The target was a plasmid stabilization protein from Verrucomicrobiota.

Target sequence: MTSSFQGSASVRVKFHRQVQADLDAILDKYDEVSPQLAAEFFDEFQSGLLKVAENPRFFHFDACGLRRCNFDRFPYHFLYDIRSDYARVWVIRHNRRDPAWGLKRF

Starting minibinder sequence: MKLRLVESDARLGPPDEDDPANRTLEGFEMIKLRTDEGRIRPYAIDSVSVNDYDPDREVEAELVIRYDGRIRTLSATAFGDRIVSAELVD

Computed backbone of the complex, before any changes:
Amino acid sequence: MTSSFQGSASVRVKFHRQVQADLDAILDKYDEVSPQLAAEFFDEFQSGLLKVAENPRFFHFDACGLRRCNFDRFPYHFLYDIRSDYARVWVIRHNRRDPAWGLKRF
Amino acid sequence: MKLRLVESDARLGPPDEDDPANRTLEGFEMIKLRTDEGRIRPYAIDSVSVNDYDPDREVEAELVIRYDGRIRTLSATAFGDRIVSAELVD
């Protein structure tokens, strides 16, 4: 008998098409400092994404109406929302960036 | 252009209910590729399809990613729930 439970029911995480460019630019920046620092940035991003997948309501709302996951060691955040059966990351953005930057994607 | 899989933490799930040619992904939907410039960088997986799935053998797959602003399809292989190779060669 196989359990009908397929492990924790995680939510798929999808990305707006411009998020790859956001990530590329940030990783280029930190890689110029050191490859290790770029890897640490990505590890934090991955950790945030896993929390969203496990519980998409885990993070609080930003003033713009999207949910916000703050990085710990880096002055960045990503914004996402919840769709019917998945979460969509819309932007990865520096904390001091214009708050309207990236919102036209939404 | 040449891209080659270095590492994937993605896990393949069952066929997608809304698009059965594609497999669902659990948790994290990114892979690491070695780029033309020799750097190792993560790329979001747009979709993955597996031809003639069999959990007991390596099978052909296709990965779709966004690279340099464009959709690219990589020739890949899967074994069980893991993507074990992927490449794009122009």
């Amino acid at each position: 008998m196989t359990s009908s439970f397929q492990g924790s029911a995680s939510v798929r995480v999808k990305f707006h098409r411009q998020v790859q460019a956001d990530l590329d630019a940030i990783l280029d920046k930190y890689d110029e400092v050191s490859p290790q620092l770029a890897a640490e940035f990505f590890d934090e991003f991955q950790s945030g994404l896993l929390k969203v997948a496990e519980n998409p309501r885990f993070f609080h709302f930003d003033a713009c109406g999207l949910r916000r996951c703050n990085f710990d060691r880096f002055p960045y955040h990503f914004l996402y929302d919840i769709r019917s059966d998945y979460a969509r990351v819309w932007v990865i953005r520096h904390n001091r960036r214009d708050p309207a930057w990236g919102l036209k994607r939404f | 252009m040449k891209l080659r899989l270095v590492e994937s933490d993605a896990r393949l799930g069952p066929p997608d209910e809304d698009d059965p040619a594609n497999r669902t992904l659990e948790g994290f939907e990114m892979i690491k590729l070695r780029t033309d410039e020799g750097r190792i960088r993560p790329y979001a997986i747009d979709s993955v399809s597996v031809n003639d799935y069999d959990p007991d053998r390596e099978v052909e797959a296709e990965l779709v990613i966004r690279y340099d602003g464009r959709i690219r399809t990589l020739s890949a292989t899967a074994f069980g729930d893991r993507i074990v190779s992927a490449e794009l060669v122009d």

Every structure and every effect on binding described here was computed, not measured.

## Variant 1: R66E

R66E lowered predicted affinity relative to the starting design, which remained the reference. On binder strand 7, Arg66 had rested against target Arg17 despite their like charges. Glutamate might have seemed the better partner, but the variant could not be placed reliably on the target, and the contacts left the loss unexplained.

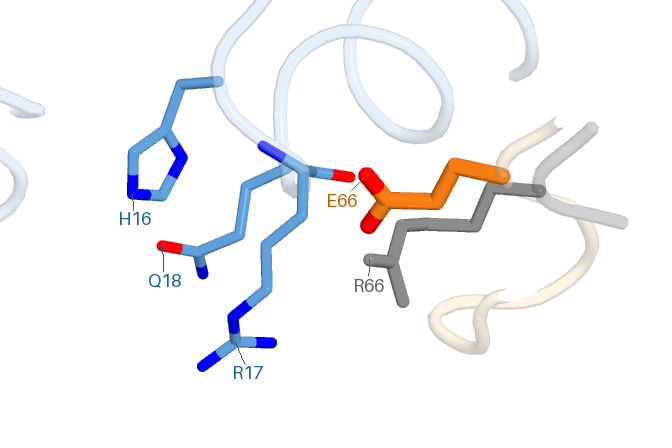
R66E beside target His16, Arg17 and Gln18, with the old side chain gray, the new one orange and target residues blue. Only one of the repeated predictions is pictured each time, with dashes for its possible hydrogen bonds; the text counts only contacts that most of the models share.

## Variant 2: R41F

With R41F, predicted affinity fell sharply. Binder Arg41, on strand 5, had lain against target Leu27 and formed salt bridges with Asp28 and Asp31 on the same target helix. The variant's binding geometry was uncertain, but phenylalanine cannot pair with those carboxylates, which probably accounted for much of the cost.

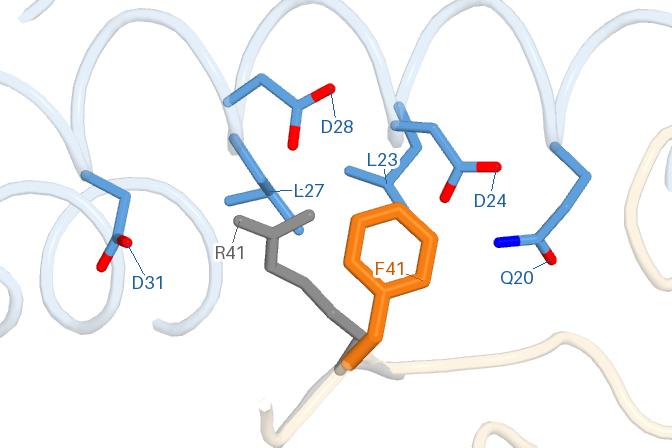
R41F laid onto the reference pose, near target Leu27, Asp28 and Asp31.

## Variant 3: A44V

A44V was predicted to stabilize the complex, and this variant became the reference. Like alanine before it, Val44 on binder strand 5 touched target Phe15 and hydrogen-bonded through its backbone to target Gln20. With the partners unchanged, the gain plausibly came from the branched side chain filling more space beside the aromatic ring, or from valine's preference for strands.

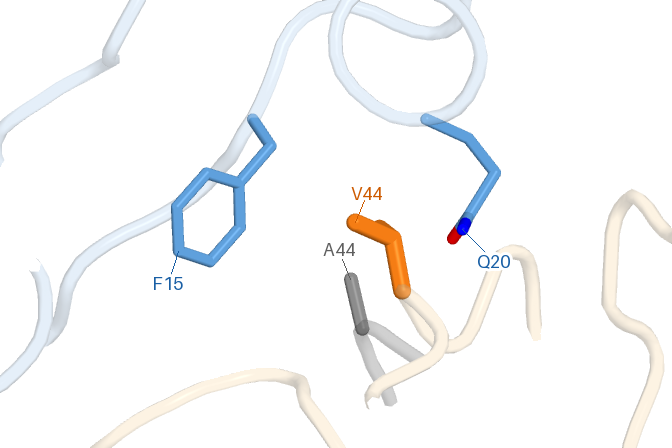
A44V with target Phe15 and Gln20.

## Variant 4: T24Y

T24Y left predicted affinity essentially unchanged and was not kept. Thr24, on binder strand 3, had only grazed Arg12 in a target loop, whereas tyrosine lay against it. The added contact apparently contributed little.

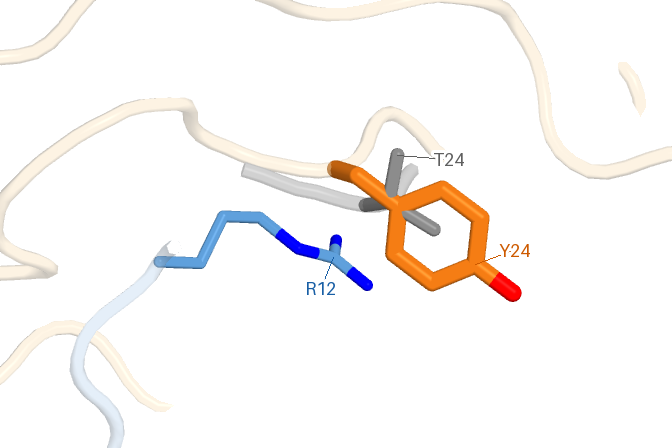
T24Y next to target Arg12.

## Variant 5: P42L

P42L was predicted to destabilize the complex severely. Binder Pro42, on strand 5, had nestled against target Leu27 and Phe42 while its backbone hydrogen-bonded to target Gln20. Leucine yielded no dependable binding mode, suggesting that nonpolar character alone could not replace the compact ring.

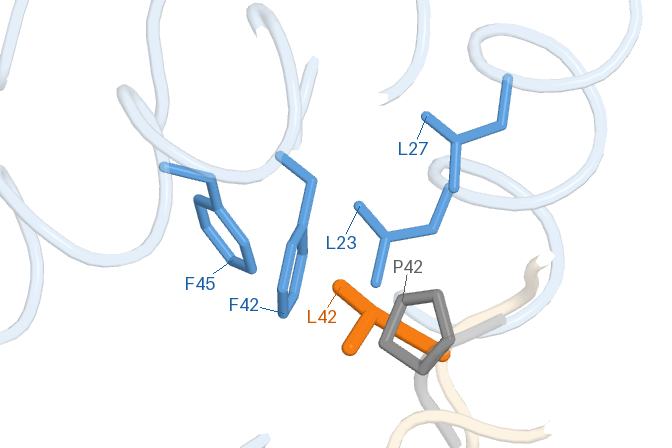
P42L among target Leu23, Leu27, Phe42 and Phe45.

## Variant 6: P42W

Predicted affinity fell with P42W. Tryptophan preserved the backbone hydrogen bond to target Gln20 and the contact with target Phe42, but lost target Leu27. Elsewhere, binder Gly27 lost its backbone hydrogen bond with target Val13, and binder Met30 and Lys32 parted from target Phe45 and Phe42, respectively. Accommodating the bulky indole seemed to disturb the wider interface.

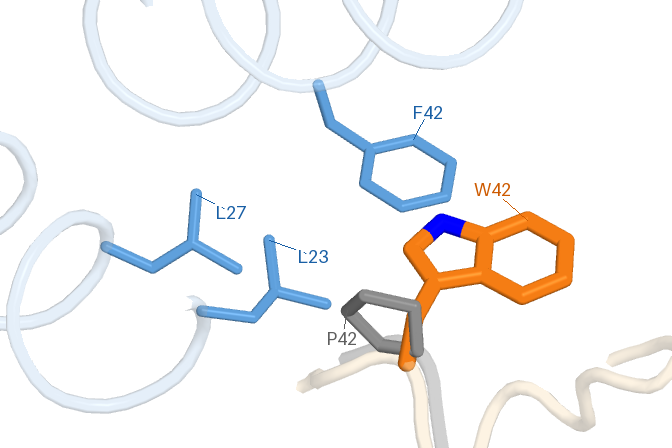
P42W with target Leu23, Leu27 and Phe42.

## Variant 7: P42I

P42I brought a steep fall in predicted affinity. The modelled complex was too uncertain to show what became of proline's contacts with target Gln20, Leu27 and Phe42. Isoleucine generally suits strands, so the result pointed to a need for proline's particular shape or backbone restraint.

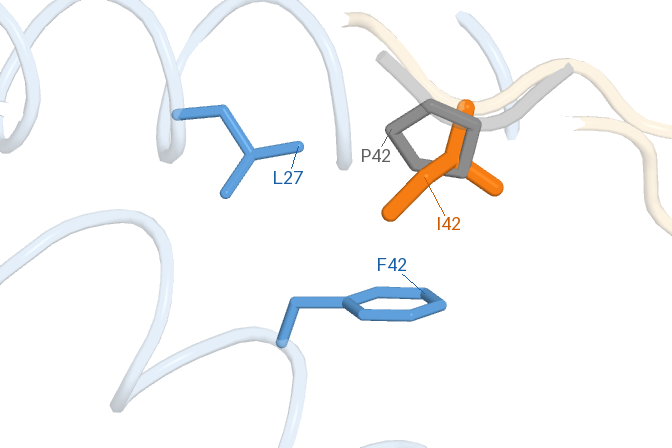
P42I beside target Leu27 and Phe42.

## Variant 8: V44L

After V44L, predicted affinity was about the same, and the reference kept valine. Leucine retained the contact with target Phe15 and the backbone hydrogen bond to target Gln20, adding packing against target Val19 and Gln20. However, binder Met30 lost touch with target Phe45, so gains and losses may have cancelled.

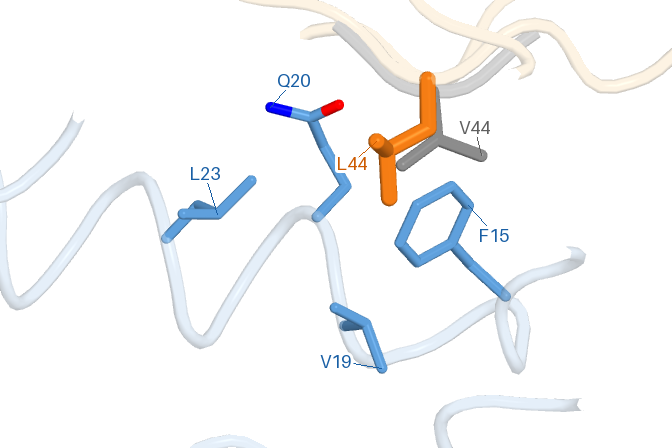
V44L among target Phe15, Val19, Gln20 and Leu23.

## Variant 9: P42N

P42N was predicted to destabilize the complex greatly. It put a polar amide where proline had met the nonpolar target residues Leu27 and Phe42, and no trustworthy pose emerged. Since aliphatic, aromatic and polar replacements had all lost ground, proline's small, rigid ring was probably what suited this site.

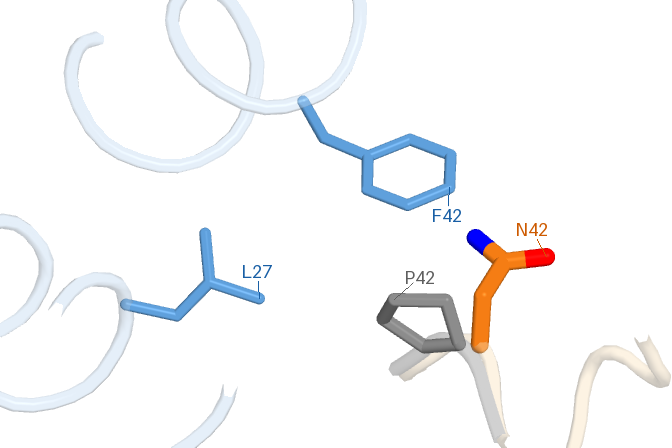
P42N near target Leu27 and Phe42.

## Variant 10: F28A

F28A reduced predicted affinity. From a binder loop, Phe28 had covered a hydrophobic patch formed by target Val13, Leu49 and Leu50. Alanine only just reached the valine and missed both leucines, so the likely cost was less buried nonpolar surface.

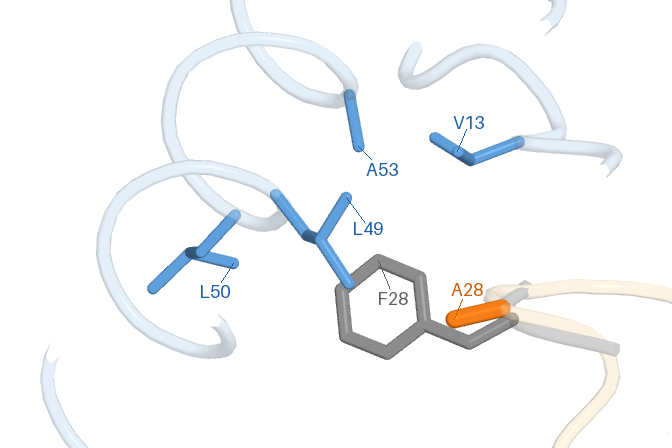
F28A facing target Val13, Leu49, Leu50 and Ala53.

## Variant 11: F28Y

Predicted affinity held steady with F28Y, which was not carried forward. Tyrosine stayed against target Leu49 and Leu50, gave up target Val13 and gained a hydrogen bond to target Gln46. Together with the alanine variant, this suggested that an aromatic ring over the leucines mattered, while the hydroxyl brought no net benefit.

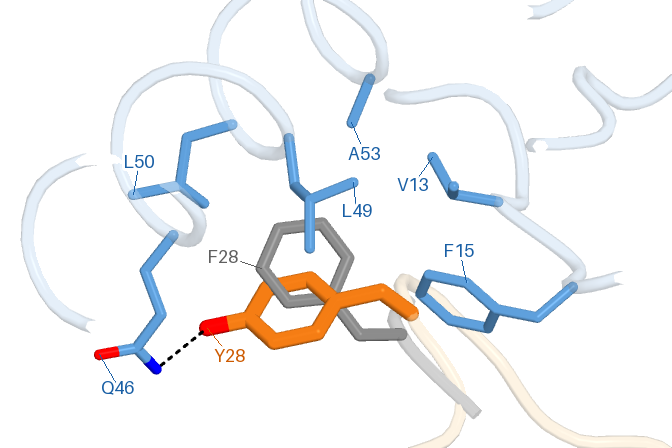
F28Y with target Val13, Gln46, Leu49 and Leu50.

## Variant 12: Y43T

Y43T was predicted to destabilize the complex. On binder strand 5, Tyr43 had leaned on target Gln20, the residue also held by the neighbouring binder backbone. Threonine hardly reached it, and its liking for strands apparently could not make up for the broad face of the ring.

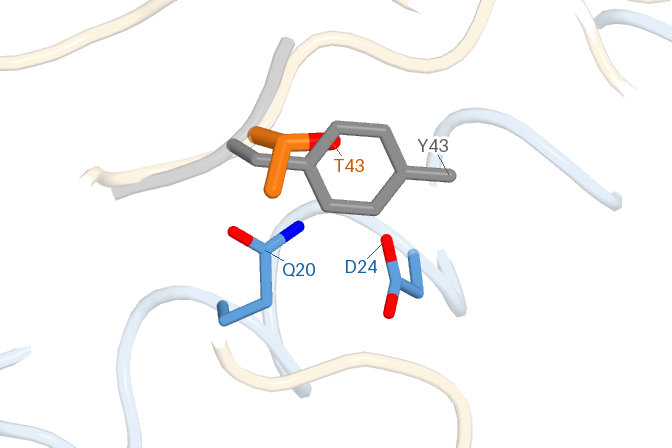
Y43T beside target Gln20 and Asp24.

## Variant 13: K32V

Predicted affinity rose with K32V, which joined A44V in the reference. Both lysine and valine contacted target Phe42 from binder strand 4. Valine may have helped by offering the aromatic ring a less flexible, uncharged surface while also favoring the strand conformation.

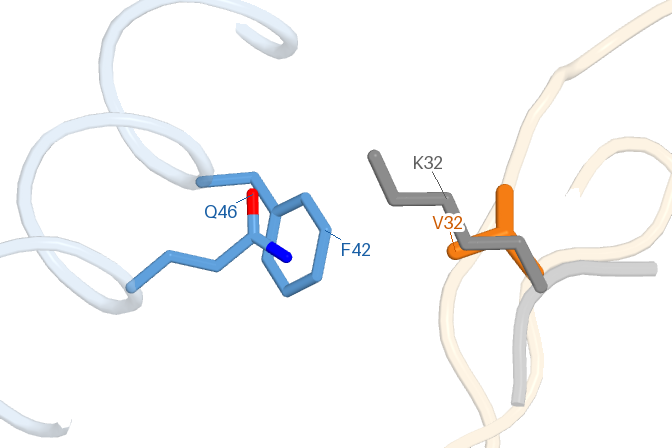
K32V near target Phe42 and Gln46.

## Variant 14: M30W

M30W caused a large drop in predicted affinity. Met30, on binder strand 4, had fitted among target Phe15, Phe42 and Phe45. Tryptophan kept those partners and added target Leu23 and Leu49, but the backbone hydrogen bond between binder Gly27 and target Val13 disappeared. The rigid indole was probably too large for a pocket that flexible methionine could adapt to.

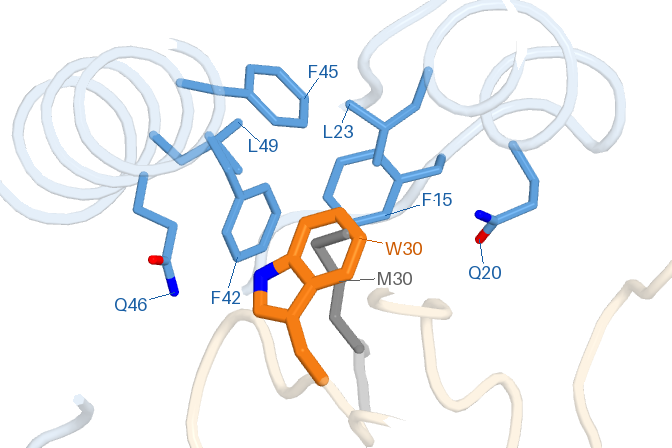
M30W among target Phe15, Leu23, Phe42, Phe45 and Leu49.

## Variant 15: R41M

With R41M, predicted affinity declined. Methionine still touched target Leu27 but lost the salt bridges to target Asp28 and Asp31. Binder Glu29 gained a backbone hydrogen bond with target Val13, while binder Met30 lost contact with target Phe45. As with phenylalanine here, removing the positive charge seemed the likeliest cause.

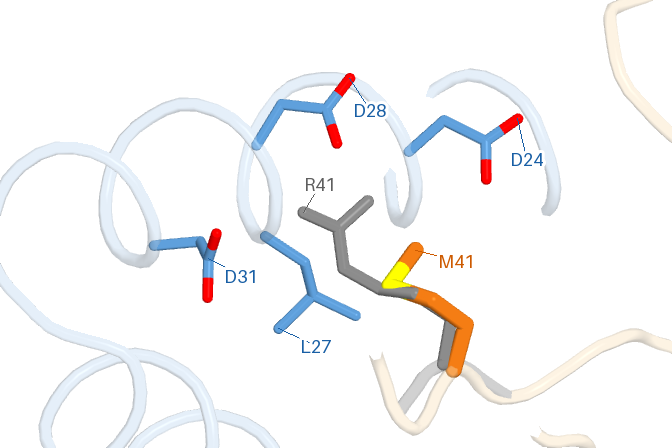
R41M with target Asp24, Leu27, Asp28 and Asp31.

## Variant 16: D9L

D9L was predicted to stabilize the complex substantially and was kept. In a binder loop, Asp9 had only brushed target Gln46, and leucine made similarly faint contact with target Phe42 and Gln46. Elsewhere, binder Phe28 reached target Phe15, and binder Glu29 gained a backbone hydrogen bond with target Val13. Removing a charge beside the hydrophobic surface may have let the interface settle, though leucine's own contacts did not explain so large a gain.

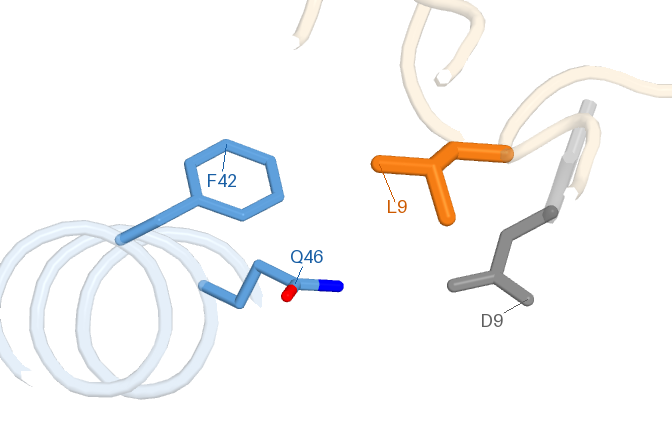
D9L near target Phe42 and Gln46.

## The final design

The best design overall carried D9L+K32V+A44V, and its predicted affinity was far above that of the start.

Final sequence: MKLRLVESLARLGPPDEDDPANRTLEGFEMIVLRTDEGRIRPYVIDSVSVNDYDPDREVEAELVIRYDGRIRTLSATAFGDRIVSAELVD

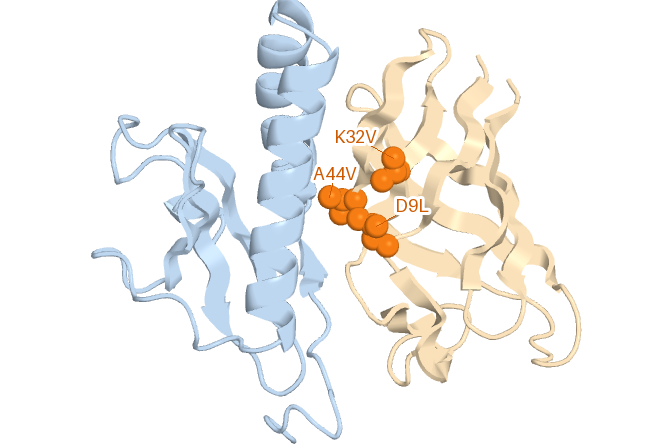
The final complex, with the target pale blue, the binder pale orange and the side chains changed by D9L+K32V+A44V as orange spheres.

## What the target wanted from a binder

The predictions favored well-fitted nonpolar side chains over the target's hydrophobic face. On the binder, that meant flexible Met30 among target Phe15, Phe42 and Phe45, an aromatic ring at position 28 over target Leu49 and Leu50, and proline at 42 against target Leu27 and Phe42. Valine or leucine suited binder position 44, while valine at 32 and leucine at 9 outperformed the charged residues they replaced.

Around this core, the predictions favored binder Arg41 paired with target Asp28 and Asp31, binder Tyr43 against target Gln20, and arginine over glutamate at binder position 66. Backbone hydrogen bonds tied binder Gly27 and Glu29 to target Val13, and binder Pro42 and Val44 to target Gln20.

The binder edits to avoid, by these predictions, were replacing Pro42, removing the charge at 41, trading the rings at 28 or 43 for small side chains, and putting tryptophan at 30. Extra contacts alone did not reliably raise predicted affinity, particularly when existing packing or backbone pairing was lost.